The site on peptide deformylase considered here poses a problem of mixed chemistry. Its strands and loops set nonpolar side chains among charged and polar groups, so a binder has to cover the greasy patches while finding partners for the polar atoms it buries. Structures and binding effects alike are model predictions, and experiments might show otherwise.

Target sequence: MTIRAVLRMGDARLWKTAEPVSHYLSDQGRGDALRSLLQDMRDTMQATGGVGIAAPQIGVGLRVVIFGVPQADPQTGQTQADTAQAEPKSANPRYPDADAVPETVLINPVITPLNDKMEDGWEGCLSLPGLRGLVPRFLYIRYQGYDEYGALIDRTVSGFHARVVQHECDHLDGILYPMRIRDMTQFGYAAELFPDKNFPDE

Starting binder, a helical protein of 79 residues: SRNLSTEELREAFNAMDDDELEKLDAFIEEMKENGYYKLTEEELEEKALEALGLSPDDPYADAVVDLARNTQADLKAMQ

Here is the predicted structure of the unmutated complex.
């Protein structure tokens, strides 16, 4: 287990365009660097409680992201009497109302917005600890890329899943979420923006 | 099932009006809240098209079904 230091906004490496991955875990003898990187990214993401991480955030300029939001445990014995009432969506205490997103390693991604419809949503980032900002993202996207073994990933998604992918992939192009905020009065410390909420320390 | 090109998906999503997109969003939320990951592919397709008032022959029926299938696969993967 290696927990890497997460680079914070202001580090010049966070503004660079990342390079494509050339060798996957299935590539005989040439995948060891990727294996080490993925382990470091997973360990860092899990230790910080993030919903995603990009390789540039731990100082590696490669086009690799990992994201995932585990589903909260359903209550035993839930009945149909409360069909309009949803269980908590997320087990991540930083994003308790977020949709579940399957854990994914996504390499060399391409994102295509499917129309121009955008939705505002509050985002945080491991590289901007303690802050939140209201960020517009495309609501409907297709994203394509490869898993760690070089197998094709090809998904059409909407909503929070689409938001997470766009957020993480922006890191590969040197883009941090404040660069996309339309109204800078909707950016600041989470404790000040949401004084009635109790988020975990960042 | 038919794989759509990116251009076909963009054409479909650009052709939907706001009311149709609202119905699609509501259906996706319904899927998450009501365990639609348990439906067969045929049952899911029928429910998705019914939610938007589409027939299988409508020009963006395949795109709606594609999003629903991707959502269902995500929900199944989390089980």
């Amino acid at each position: 287990m290696t927990i890497r230091a997460v680079l914070r906004m202001g580090d010049a490496r966070l503004w660079k365009t990342a390079e494509p991955v050339s060798h996957y875990l299935s590539d005989q003898g040439r995948g060891d660097a990727l294996r080490s990187l993925l382990q470091d990214m997973r360990d860092t993401m899990q230790a910080t409680g993030g919903v995603g991480i990009a390789a540039p955030q731990i100082g590696v300029g490669l086009r690799v992201v990992i994201f995932g939001v585990p589903q909260a445990d359903p209550q035993t014995g839930q009945t149909q009497a409360d069909t309009a009432q949803a269980e908590p969506k997320s087990a991540n205490p930083r994003y308790p109302d977020a949709d579940a997103v399957p854990e994914t390693v996504l390499i060399n991604p391409v994102i295509t917005p499917l129309n121009d419809k955008m939705e505002d949503g509050w985002e945080g980032c491991l590289s901007l600890p303690g802050l939140r900002g209201l960020v517009p993202r495309f609501l409907y996207i297709r994203y394509q890329g490869y898993d760690e073994y070089g197998a094709l990933i090809d998904r059409t998604v909407s909503g929070f899943h689409a938001r997470v992918v766009q957020h993480e992939c922006d890191h590969l192009d040197g883009i941090l979420y404040p660069m996309r905020i339309r109204d800078m009065t909707q950016f600041g410390y989470a404790a000040e923006l949401f004084p009635d909420k109790n988020f975990p320390d960042e | 099932s038919r794989n759509l090109s990116t251009e076909e998906l963009r054409e479909a999503f650009n052709a939907m009006d706001d009311d149709e997109l609202e119905k699609l969003d509501a259906f996706i939320e319904e899927m998450k809240e009501n365990g639609y990951y348990k439906l067969t592919e045929e049952e899911l397709e029928e429910k998705a098209l019914e939610a938007l008032g589409l027939s299988p022959d409508d020009p963006y029926a395949d795109a709606v079904v594609d999003l629903a299938r991707n959502t269902q696969a995500d929900l199944k993967a989390m089980q």

Each variant is made from, and compared with, the best design so far, called the reference. Edited positions always belong to the binder.

## E33R

The short version for E33R: likely no change in binding. E33, in helix 2, rests against target A86, whereas arginine finds no lasting partner. That contact seems to matter little, and E33 stays.

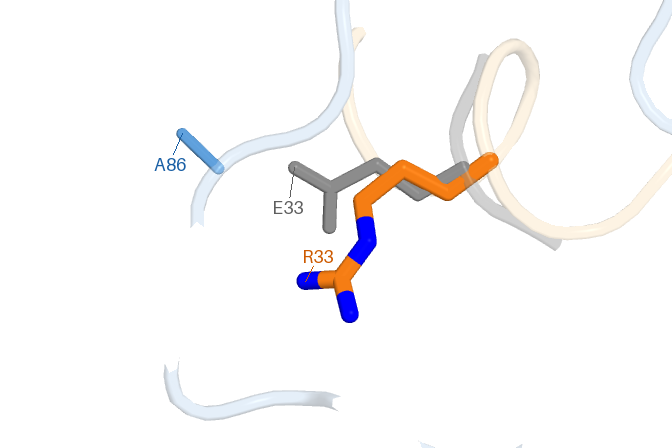
E33R beside target A86, with the old side chain gray, the new one orange and target residues blue. Dashes in these pictures mark polar contacts in a single prediction; only those that persist from model to model count as bonds in the text.

## N70L

If N70L is made, the binder is predicted to bind much worse. N70, in helix 4, lies against target R155 and T156 and hydrogen-bonds to the T156 backbone. The variant cannot be placed reliably on the target. Leucine's side chain cannot make that bond, a plausible cause, and N70 is kept.

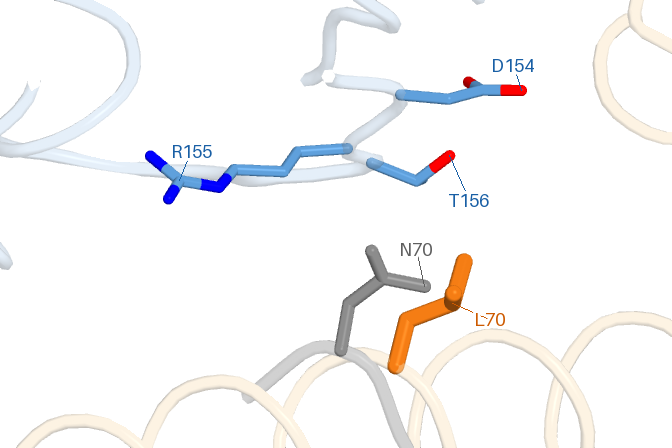
N70L with target D154, R155 and T156.

## K32V and D66N

Together, K32V and D66N bring a large predicted regression. K32, in helix 2, forms a salt bridge with target D99, while D66, in helix 4, hydrogen-bonds to target T156. Each replacement only grazes the old partner. Either loss could be responsible, and neither edit is kept.

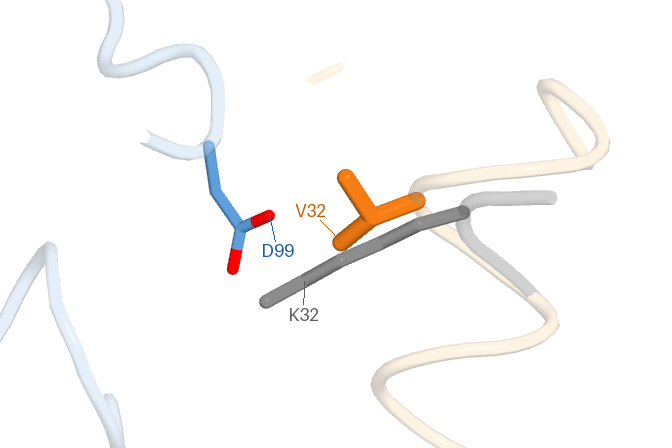
K32V with target D99.

## L9W and M78W

The short version for L9W with M78W: likely much worse binding. L9, in helix 1, sits against target L114 and R142, and M78, in helix 4, covers the target loop from A100 to P102. No dependable binding arrangement emerges. One or both tryptophans may be too bulky, and the pair is dropped.

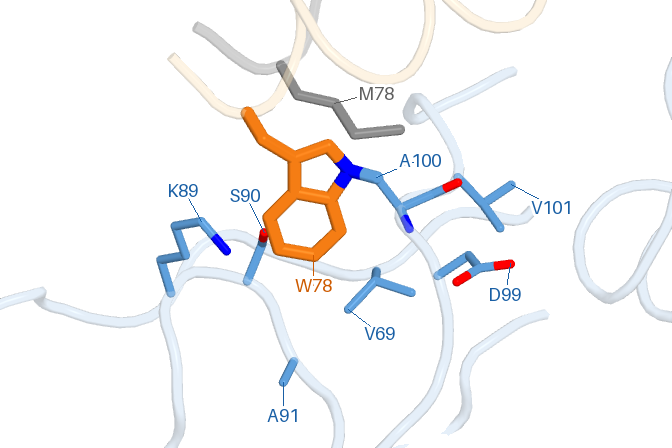
M78W among nearby target residues, including V69, D99, A100 and V101.

## Q79P

With Q79P, the binder is expected to bind worse. The terminal Q79 hydrogen-bonds to target Q71, but proline holds no steady contact. Losing the amide, or stiffening the chain end, could explain the cost. Q79 remains.

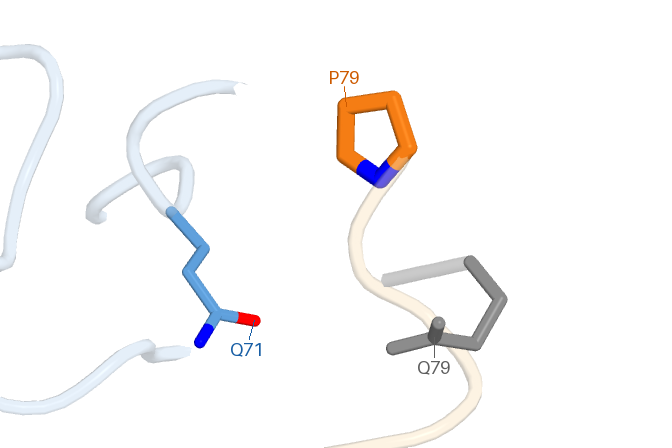
Q79P with target Q71.

## K32E

K32E marks a large predicted regression from the reference. Glutamate still touches target D99, but the salt bridge becomes a meeting of negative charges. Binder E29 no longer sits near D99, yet any relief seems too small to offset the new repulsion. Lysine stays.

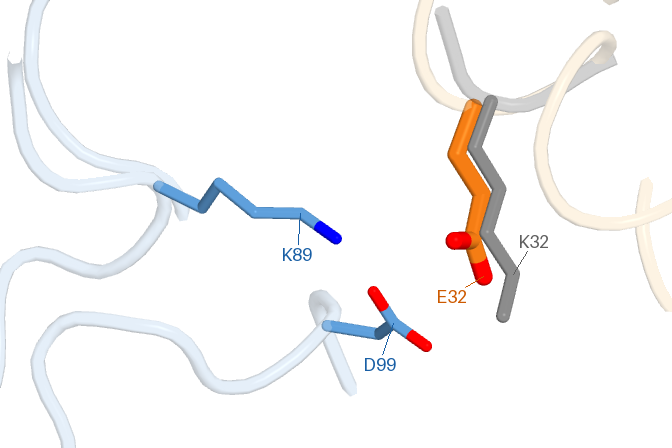
K32E with target K89 and D99.

## L67M

The short version for L67M: likely better binding. In helix 4, leucine and methionine both lie against target Y140, T156, V157 and S158, so the contacts alone do not explain the gain. The flexible, unbranched methionine may settle more closely onto these strands. L67M enters the reference.

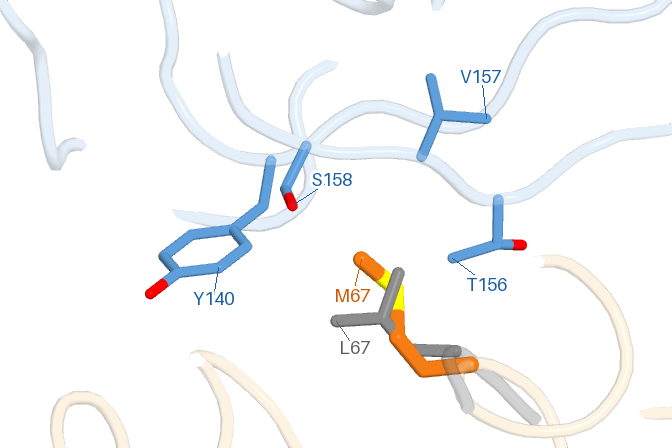
L67M with target Y140, T156, V157 and S158.

## F13W

If F13W is made, modelled binding becomes much worse. F13, in helix 1, nestles against target L114, N115 and Y140, with a backbone hydrogen bond to N115. Tryptophan keeps the packing and reaches target T156, but that bond disappears, as does the one from binder N70 to T156. The larger ring probably displaces its surroundings, and F13 is retained.

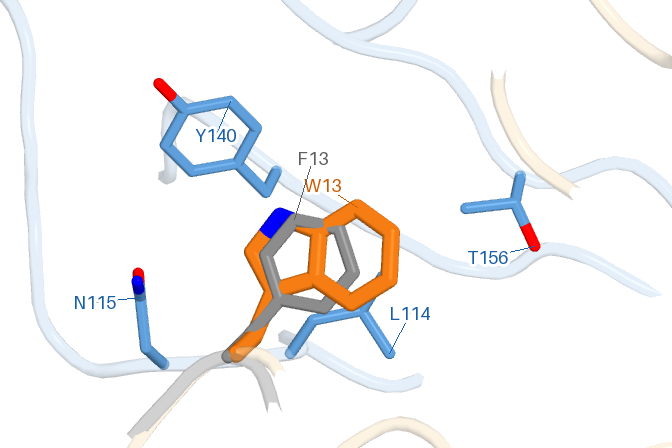
F13W with target L114, N115, Y140 and T156.

## L21F

L21F leaves predicted binding about level with the reference. L21, in helix 2, touches target Y140, and phenylalanine adds target K117. There appears to be room for the ring but little reward for it, so leucine stays.

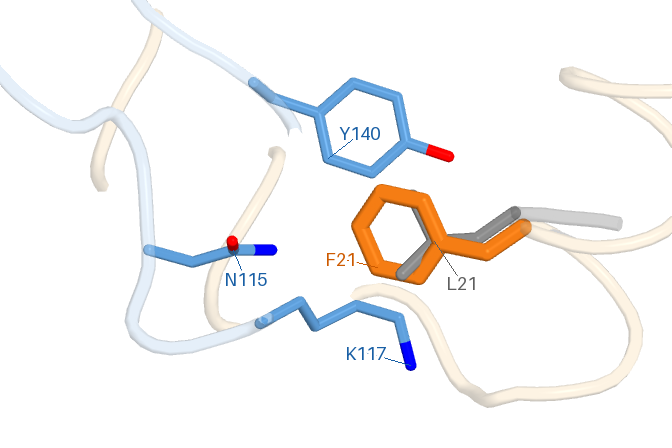
L21F with target N115, K117 and Y140.

## T6Q

The short version for T6Q: likely worse binding. T6, in helix 1, rests on target T112 and hydrogen-bonds to target R142. Glutamine bonds to T112 instead, and binder N70 loses its bond to the target backbone. The longer side chain may shift how the binder sits. The edit is set aside.

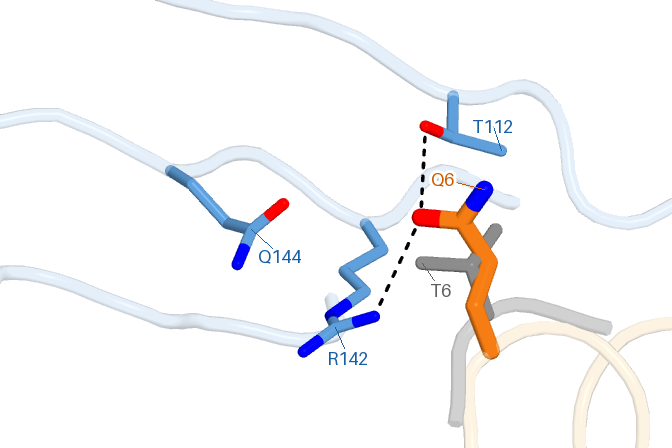
T6Q with target T112, R142 and Q144.

## K32A

With K32A, the binder is predicted to bind worse. Alanine gives up the salt bridge to target D99, and binder N70 again loses its bond to target T156. The cost is milder than with glutamate, consistent with removing an attraction without adding a repulsion. K32 is kept.

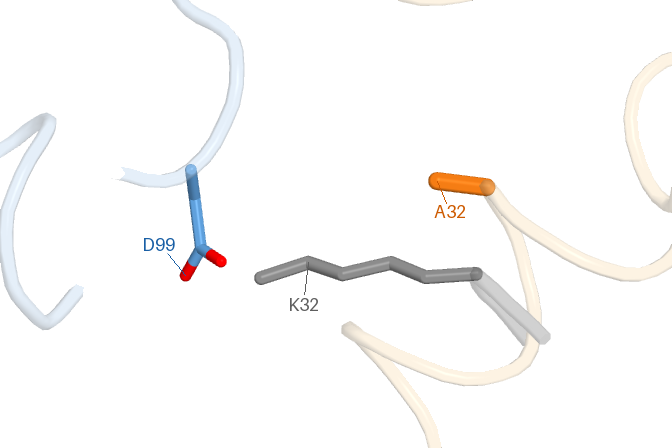
K32A with target D99.

## R10M and F13H

R10M with F13H is a large computed regression. In helix 1, R10 hydrogen-bonds to the backbone of target P113 and shares target L114 with F13. The variant has no trustworthy placement on the target. Methionine lacks arginine's hydrogen-bond donors and histidine is more polar than phenylalanine, but their effects cannot be separated. Both are dropped.

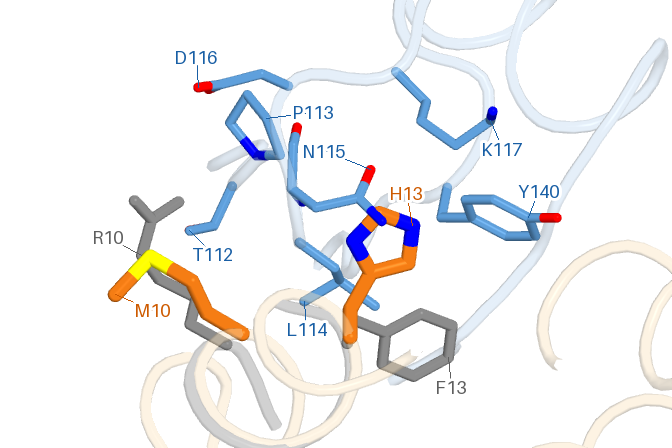
R10M and F13H, laid onto the earlier design's pose, with target residues including P113, L114, N115 and Y140.

## E29Y

The short version for E29Y: likely no change in binding. E29, in helix 2, lies near the like charge of target D99. Tyrosine removes that pairing and only brushes target K89. The repulsion may be mild, and the reference is unchanged.

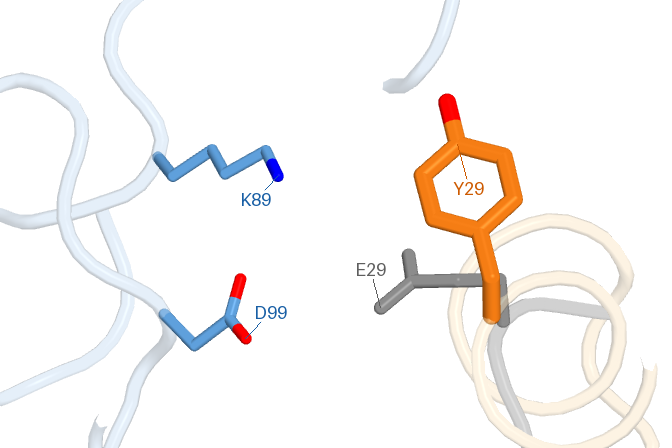
E29Y with target K89 and D99.

## M78L

If M78L is made, the binder is expected to bind better. Leucine keeps target A100 and P102 but gives up V101, while binder A77 comes to rest on P102. A compact nonpolar side chain may let the end of helix 4 sit closer to this loop. M78L joins L67M in the reference.

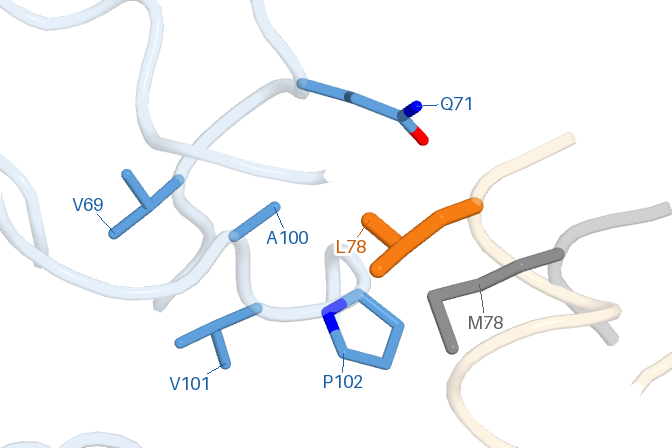
M78L with target V69, Q71, A100, V101 and P102.

## E29A

E29A is predicted to bind about as well as the reference. In that design, E29 has a salt bridge to target K89 as well as an unfavorable neighbor in target D99. Alanine engages neither, so the lost attraction and repulsion may roughly cancel. This variant is not adopted.

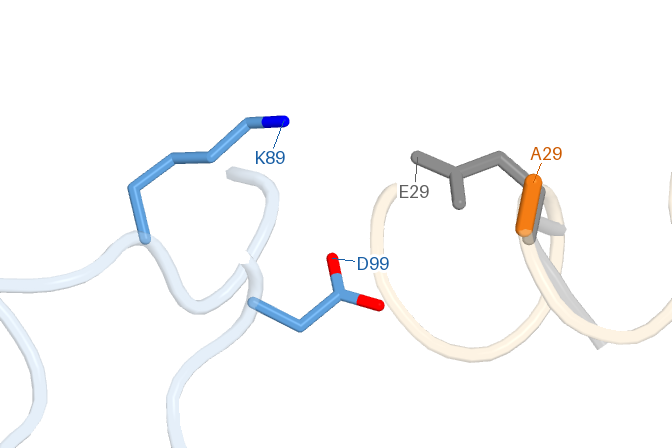
E29A with target K89 and D99.

## L9D

The short version for L9D: likely no change in binding. L9 now leans only on target R142. Aspartate forms a salt bridge with it, touches target L114 and hydrogen-bonds to target T156, while binder R2 engages target D154 but nears the positive R142. Hydrogen bonds from binder T6 to target R142 and from binder D74 to target H161 are lost. Gains and losses seem to balance, and L9 stays.

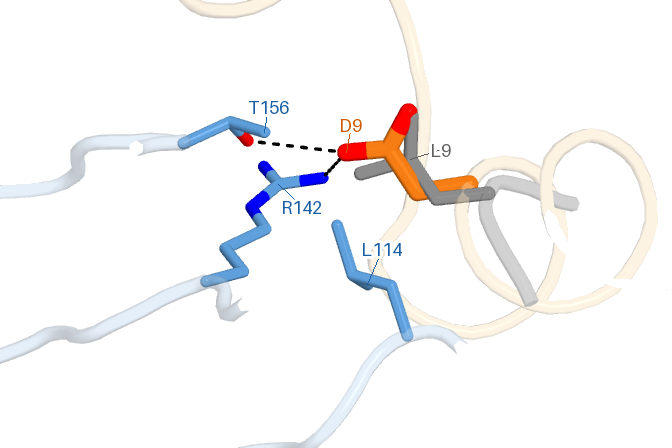
L9D with target L114, R142 and T156.

## E29A and N70S

E29A with N70S is a predicted improvement on the reference. A29 again has no steady partner. S70 lets go of target R155 but preserves the hydrogen bond to the T156 backbone. Binder R2 gains bonds to target D154 and T156, despite approaching target R142, while binder D74 loses its bond to target H161 and binder A77 leaves target P102.

Since E29A alone changes little, serine is the likelier contributor, perhaps by making the same bond with less bulk. N70S is not tested alone, however, so the edits may act together. Both are kept.

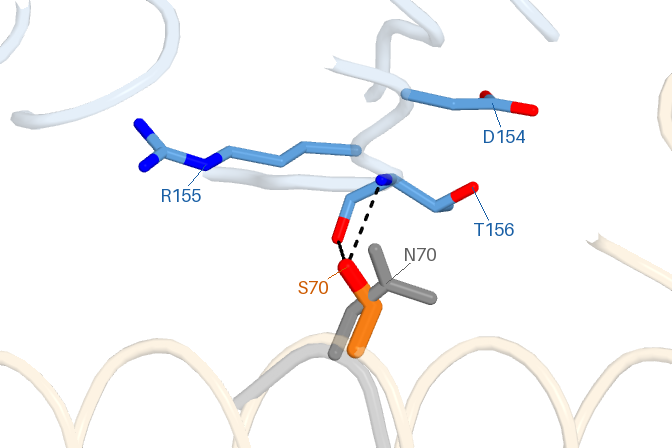
N70S with target D154, R155 and T156.

## What the target favors

The best design carries E29A, L67M, N70S and M78L. It is predicted to bind far better than the start, with a confidently modelled interface.

Final binder: SRNLSTEELREAFNAMDDDELEKLDAFIAEMKENGYYKLTEEELEEKALEALGLSPDDPYADAVVDMARSTQADLKALQ

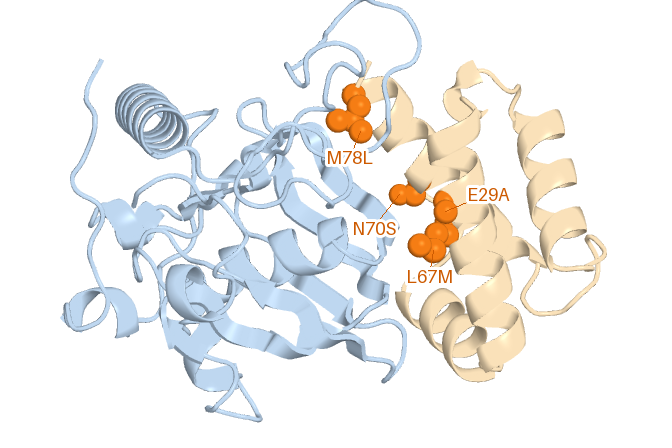
The final complex, with the target pale blue, the binder pale orange and side chains that differ from the start as orange spheres.

Along helix 4, the predictions favor methionine at 67, against target Y140 and T156 to S158, and leucine at 78, against the target's A100 to P102 loop. Between them, position 70 appears to need a small polar side chain that can bond to the target T156 backbone. Leucine there is strongly disfavored.

In helix 1, they favor phenylalanine over tryptophan at 13, against target L114, N115 and Y140, and threonine over glutamine at 6, beside target R142. In helix 2, they favor lysine at 32 facing target D99, where a negative charge is especially to be avoided. Glutamine is preferred to proline at 79, although the final model no longer shows its contact.

Binder positions 9, 21, 29 and 33 tolerate the single edits tried, while R10 and D66 change only in poorly faring pairs, leaving their own roles uncertain. Overall, the predictions favor close nonpolar fit with the key polar pairings preserved, and offer no reward for bulk alone.